Reshaping a helical minibinder against a histidine kinase

The starting design is a 70-residue minibinder that lays two helices against a histidine kinase from Halobacteriales, perhaps a single domain of the full protein. All structures and binding outcomes here are computed predictions, not experimental measurements.

Target sequence: MNGTFESGGDDPAPVVEALRRRTNGPLYSVVRFDPDSFRILHVAGEAASRYPTESAMVEHFERIFAYVGIDFAEKTLFSDVLLPDAGTVRYMTTSLDSVKVVRIYEKSEGVFLGVDPEEAVPPLVDAVGEHLFEFRDR

Starting binder: GAEELIRKIEHVISQLEAYIKRLERKVKKAEARGDAGAKEMKETLLAIIAYAEYKIRGLEAMIEQVKANM

Predicted starting complex, target first:
């Protein structure tokens, strides 16, 4: 079991607010994850409405995040075997025609972003790093 | 050295093997459900497992190449 969605009246996570301020186009999704699980922090209403039910949406994310464990092995392969003196993997980007997916890492967890294909990536990585680092300090 | 490199590659293989085991448990859960969404989930999981197994075979070949050059 590796995914949940919790819709509510609570304020969005601080990382979501920081990302909204740093994106010019739509912020389709923000999902926190680790090798075992994921938690949806934000899905834009237009993106969510493409699913017949919330359960169908969560199931789609379950299929997407079934890949996530491979990311963590890929990170280790790059940082320990292929480029051992280059430091750690900071992020990976998969740009599709209609959405850009950015996966941003901090230690053993990460944040998955769905954004417009034209969005600049480095400012988003900075925003996530600042808020993930801040949470880890507390 | 060559021994340290092999251990690093073996660690990556172990990460992939552990993840494959988690995906296999999800396959069994999808099989137990039996609905159309579960079928699509199972097909996705099997594809990801096959890809991870392919990566492991490549890493095992890398270990053998390192051993042959020791």
């Amino acid at each position: 079991m590796n995914g949940t969605f919790e819709s509510g009246g609570d304020d969005p996570a601080p990382v979501v607010e920081a990302l909204r301020r740093r994106t010019n186009g739509p912020l389709y999704s923000v999902v926190r994850f680790d090798p075992d699980s994921f938690r949806i922090l934000h899905v834009a209403g237009e993106a969510a409405s493409r699913y017949p039910t919330e359960s169908a949406m969560v199931e789609h994310f379950e299929r997407i995040f079934a890949y996530v464990g491979i990311d963590f092995a890929e990170k280790t392969l790059f940082s320990d075997v292929l480029l051992p003196d280059a430091g750690t993997v900071r992020y990976m980007t998969t740009s599709l025609d209609s959405v850009k997916v950015v996966r941003i890492y901090e230690k053993s967890e990460g944040v998955f972003l769905g954004v417009d294909p034209e969005e600049a990536v480095p400012p988003l990585v900075d925003a996530v790093g600042e808020h993930l680092f801040e949470f880890r300090d507390r | 050295g060559a021994e340290e490199l092999i251990r690093k590659i073996e660690h990556v293989i172990s990460q992939l093997e552990a993840y494959i085991k988690r995906l296999e448990r999800k396959v069994k859960k999808a099989e137990a459900r039996g609905d159309a969404g579960a079928k699509e989930m199972k097909e996705t999981l099997l594809a990801i497992i096959a890809y991870a197994e392919y990566k492991i075979r490549g890493l095992e070949a890398m270990i053998e190449q390192v051993k042959a050059n020791m």

The site is mostly helical, running from target E59 to L82. The binder's first helix sets I9, V12, Q15, L16, Y19 and L23 along it, while the second adds M41, T44, I48 and Y51. Salt bridges join binder R22, R33, E40 and K55 to target D36, E59, R63 and E74, respectively. Each variant is compared with the parent sequence, the best design up to that point.

The first variant, K26L with M41N, ranks about level with the parent sequence. Binder M41 lies against target E59, E62 and R63; the shorter asparagine keeps only R63 but hydrogen-bonds to it. K26 just brushes target N2, and leucine finds no lasting partner. The changes may offset each other, and neither is kept.

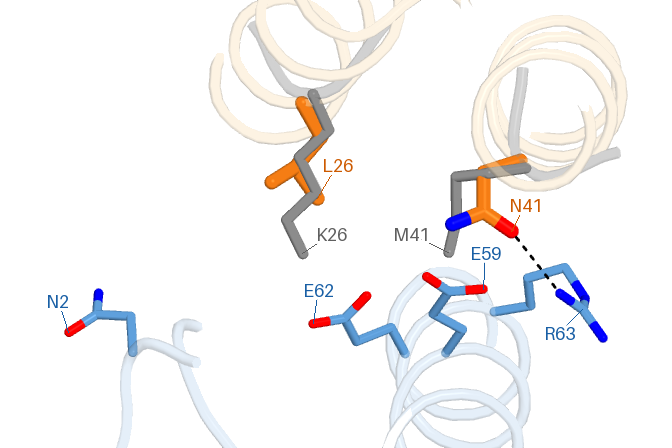
Binder swaps M41N and K26L near target N2, E59, E62 and R63, with old side chains gray, new ones orange and target residues blue. Throughout, dashed lines are the polar contacts of just the one model drawn; the text goes by what most predictions agree on, which may be fewer bonds.

Q15L with Y19F brings a predicted gain. Leucine 15 gives up a hydrogen bond to target T76 but still covers A73 and T76. Phenylalanine 19 loses tyrosine's bonds to the target backbone while staying on A66, G69 and I70, and binder L16 now reaches I70 too. This largely nonpolar surface may suit hydrocarbon better than polar groups, though the swaps cannot be credited separately. Both enter the parent sequence.

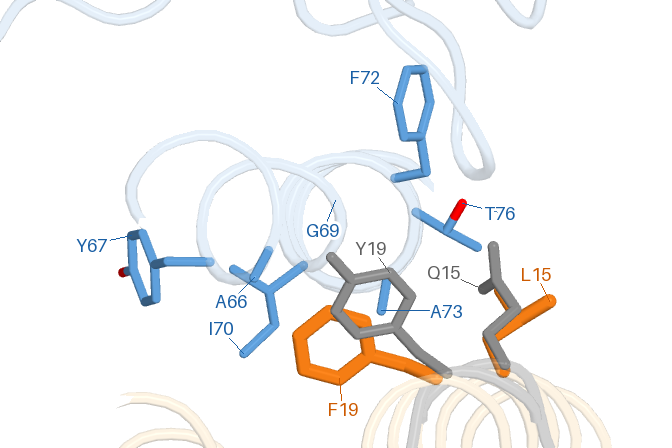
Binder swaps Y19F and Q15L beside target A66, G69, I70, A73 and T76.

L59F underperforms in silico. The binder's leucine rests against target L77, whereas with phenylalanine the complex cannot be modelled reliably. The ring may be too bulky, but there are no dependable contacts to show it. Leucine stays.

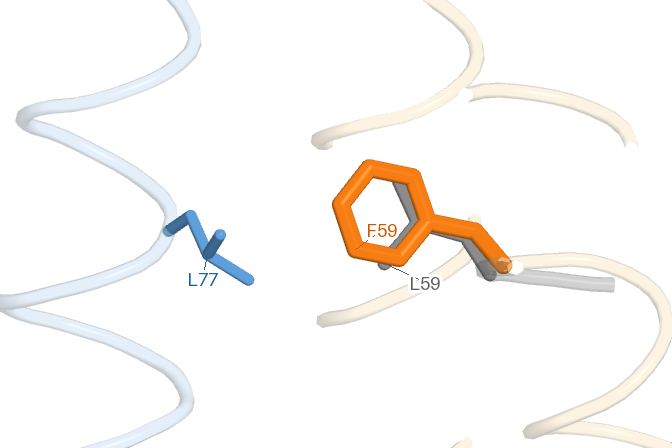
Binder swap L59F near target L77.

For L5I with I9L, the predicted effect is neutral. Binder position 9 touches target V81 with either isomer, while position 5 goes from grazing V81 to no stable contact. Binder K8 picks up a hydrogen bond to the backbone of target D80. These conservative swaps appear tolerated but are not retained.

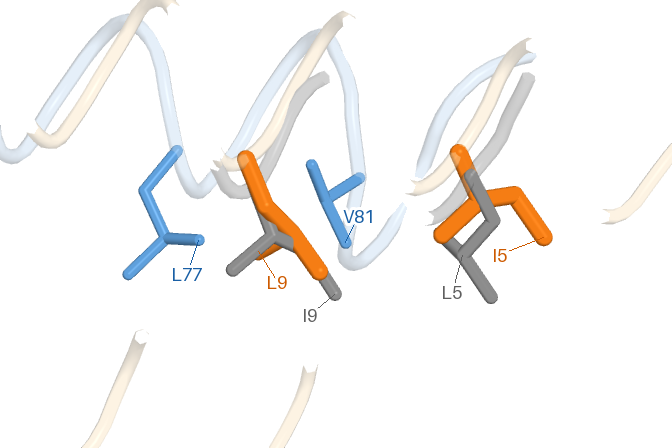
Binder swaps I9L and L5I near target L77 and V81.

L16Y scores far above the parent sequence. Like leucine, tyrosine lies on target I70 and A73, but it also extends to E74 and hydrogen-bonds to it. A ring for the nonpolar surface and a hydroxyl for the carboxylate plausibly explain the result, which comes despite binder E40 losing its salt bridge to target R63 and binder L59 easing off L77. Y16 is carried forward.

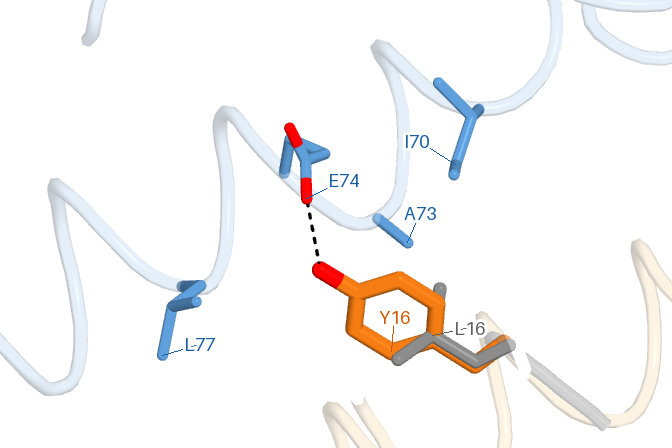
Binder swap L16Y against target I70, A73, E74 and L77.

Y16N gives a predicted loss. Asparagine hardly reaches target I70 and A73 and makes no bond to E74, although binder L59 returns to L77. Polarity alone seems insufficient without the length and surface of the ring, so tyrosine remains.

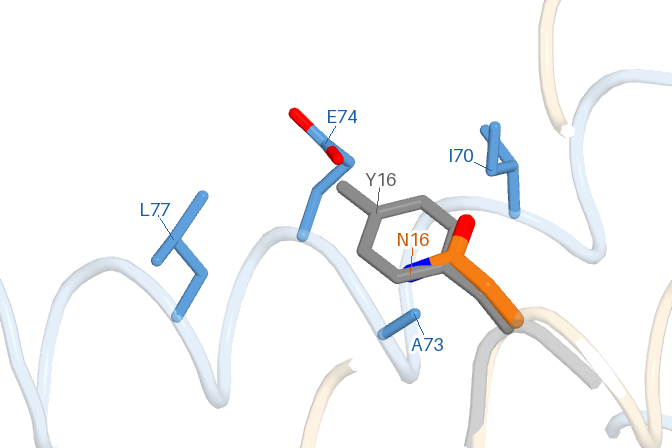
Binder swap Y16N against target I70, A73, E74 and L77.

The variant with L15E and L45D ranks much lower and yields no trustworthy model of the complex. In the parent sequence, L15 covers target A73 and T76, while L45 only skims A66. Burying carboxylates is costly, especially against an acidic target, and aspartate also favors helices poorly. Either swap could be responsible, and both are dropped.

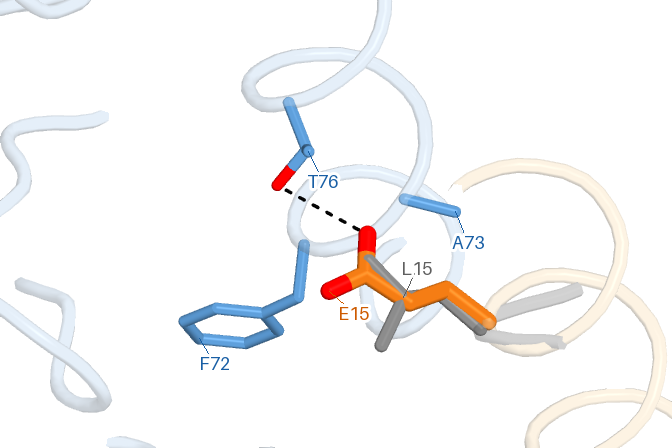
Binder swap L15E near target F72, A73 and T76.

Y16F scores below the parent sequence. The ring still meets target I70, A73 and E74, but the hydrogen bond to E74 is gone. New contacts from binder K26 to the target M1 backbone and from binder L59 to L77 do not compensate. Since only the hydroxyl is removed, this is good evidence that it contributes to the predicted binding, and Y16 is kept.

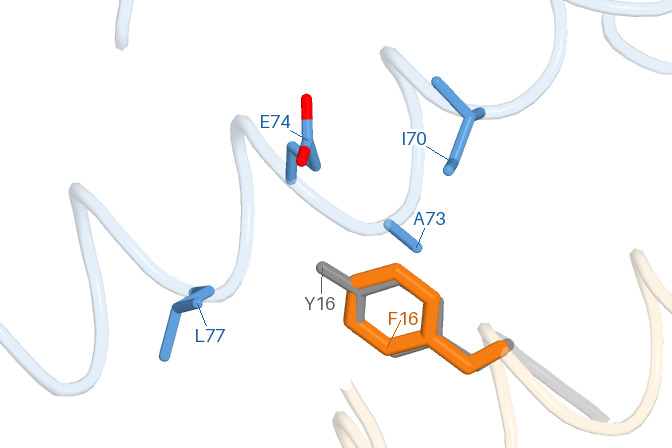
Binder swap Y16F against target I70, A73, E74 and L77.

With L23T and K26E, the predicted effect is negative. Threonine loses leucine's hold on target A66, and binder I48 slips off A66 as well. Glutamate 26 stays against target M1 and adds a hydrogen bond to its backbone. The lost contact with A66 may be the cost, as may extra negative charge near an acidic protein. The parent sequence stands.

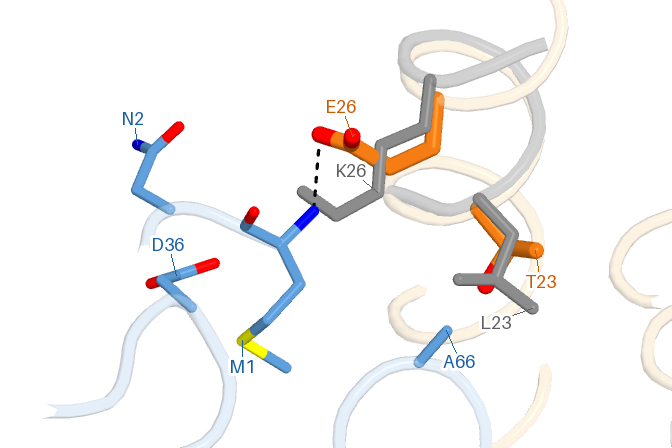
Binder swaps K26E and L23T near target M1, N2, D36 and A66.

A large predicted loss follows L15N with L45E. Asparagine 15 touches target A73 and hydrogen-bonds to T76, but no longer packs against the latter, and binder R22 loses its bond to the P35 backbone. Position 45 remains marginal to the interface, so any harm from glutamate might arise within the binder's own fold. The leucines stay, though again their roles cannot be separated.

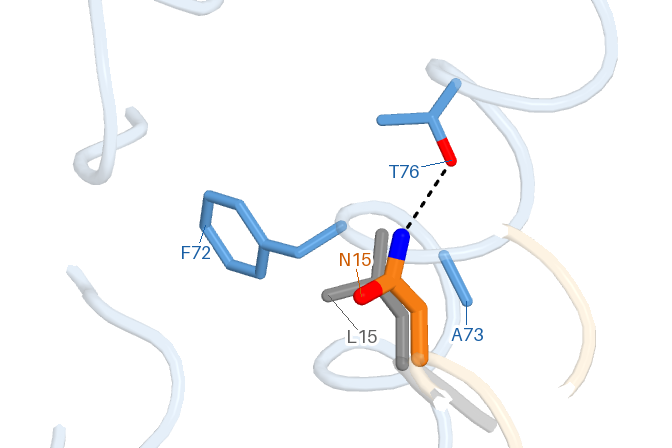
Binder swap L15N near target F72, A73 and T76.

K8E with R22A underperforms badly in silico. Where lysine lay against target D80, glutamate now puts like charges together. Alanine 22 forfeits arginine's salt bridge to target D36 and its packing and backbone bond at P35, while binder L23 loses A66. Both swaps remove positive charge beside an aspartate, a likely reason for the drop, and neither is adopted.

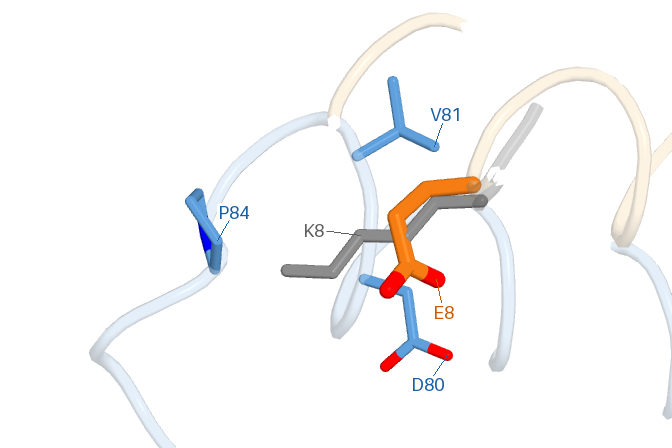
Binder swap K8E near target D80, V81 and P84.

F19V ranks lower than the parent sequence. Valine retains target I70 but no longer covers G69, and a restored salt bridge from binder E40 to R63 does not make up the difference. Glycine leaves a shallow space on a helix that a ring can probably fill better than a short, branched side chain. F19 stays.

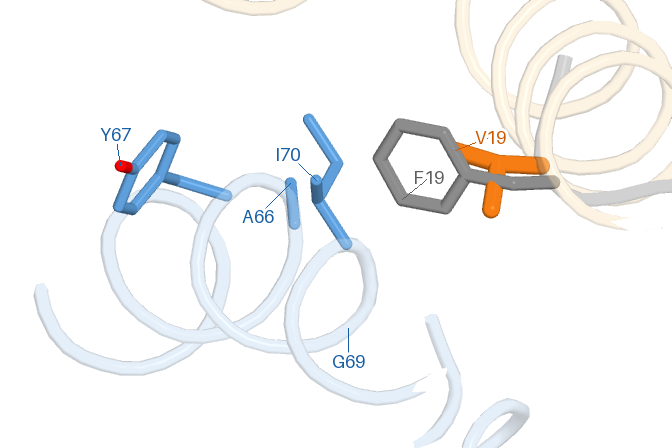
Binder swap F19V beside target A66, Y67, G69 and I70.

For K26N with I48S, the predicted effect is strongly negative. Asparagine 26 remains on target M1 and bonds to its backbone. Serine 48 keeps Y67 but loses A66, both of which isoleucine covers. Lost nonpolar bulk at 48 is the likelier cause, although it is not tested alone. Both swaps are discarded.

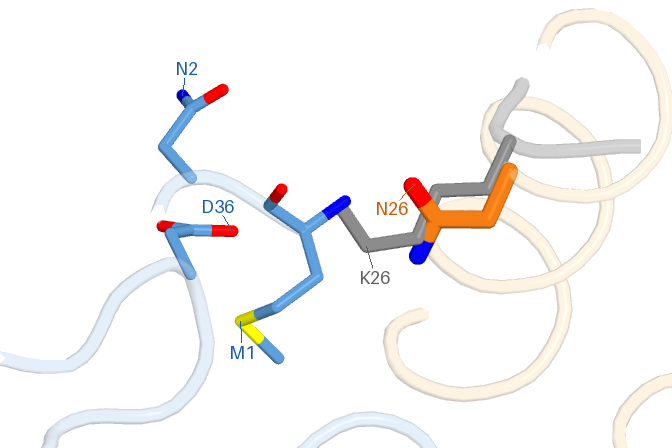
Binder swap K26N near target M1, N2 and D36.

I9T with F19W scores far below the parent sequence. Threonine 9 largely withdraws from target V81. Tryptophan keeps G69 and I70, spreads to M1, P35 and A66, and bonds to the A66 backbone, but binder R22 loses its contacts with P35. The larger ring may crowd the arginine, or the loss at V81 may dominate. Extra contacts do not guarantee a better design, and the pair is set aside.

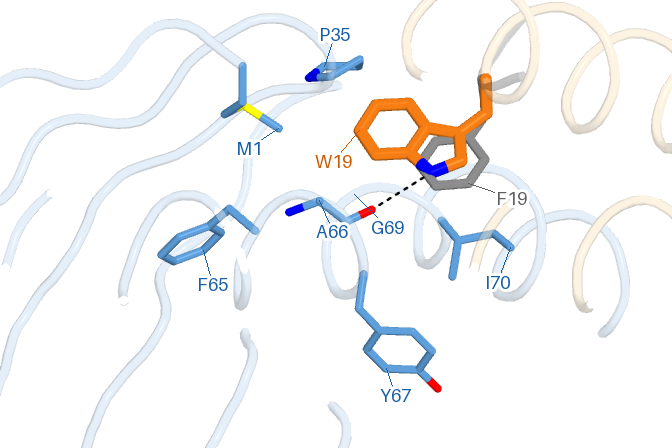
Binder swap F19W among target M1, P35, A66, G69 and I70.

Pairing F19V with K55R produces a predicted loss. Arginine preserves lysine's salt bridge to target E74, but valine scarcely meets G69 and I70. Binder I48 gains contact with I70 as Y16 loses it. The result resembles F19V alone, suggesting that arginine cannot offset the missing ring. Neither swap is kept.

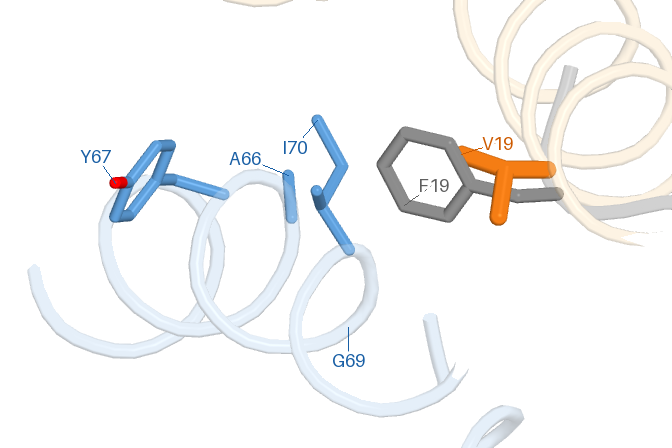
Binder swap F19V beside target A66, Y67, G69 and I70.

L23N with L59T outperforms the parent sequence in silico. Asparagine 23 replaces leucine's packing on target A66 with a hydrogen bond to its backbone, a link threonine did not make there. Binder position 59, already only weakly touching target L77, lets go, and binder M62 now meets L77. Binder F19 adds target Y67, while M41 loses target E62. The new bond or the repacking could explain the gain, and both swaps are retained.

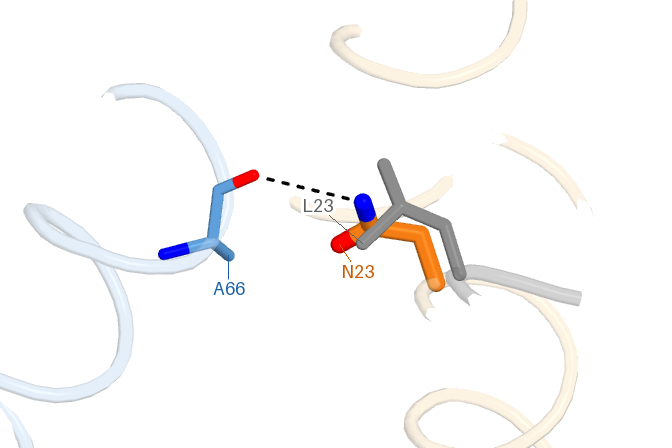
Binder swap L23N beside target A66.

This variant is the best overall. It carries Q15L, L16Y, Y19F, L23N and L59T, ranks far higher than the starting design, and has a confidently predicted interface.

Final binder: GAEELIRKIEHVISLYEAFIKRNERKVKKAEARGDAGAKEMKETLLAIIAYAEYKIRGTEAMIEQVKANM

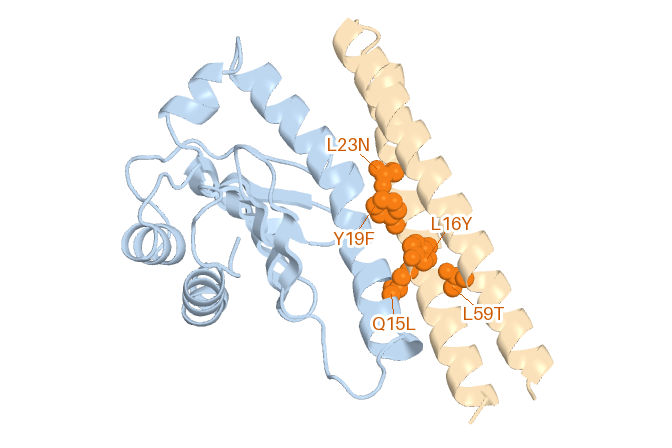
The whole final complex, with the target pale blue, the binder pale orange and side chains that differ from the start shown as orange spheres.

Against this target, the predictions favor nonpolar cover along the helical face from A66 to V81, with a few well-placed polar groups. The clearest preference is for tyrosine at binder position 16, its ring on target I70 and A73 and its hydroxyl bonded to E74. Phenylalanine at 19 suits target G69 and I70 better than valine does. With support only from paired swaps, the predictions also favor leucine at 15 and 45, aliphatic bulk at 9 and 48, and asparagine at 23 alongside threonine at 59. Around this core, the favored design keeps basic residues facing the target's acids: binder K8 at D80, R22 at D36 and K55 at E74.

The changes to avoid are shrinking the ring at binder position 16 or 19, removing the hydroxyl at 16, and placing phenylalanine at 59. Variants with acids at 8, 15 or 45, small polar residues at 9 or 48, or tryptophan at 19 also fare poorly in the predictions, although each shares the blame with a partner swap.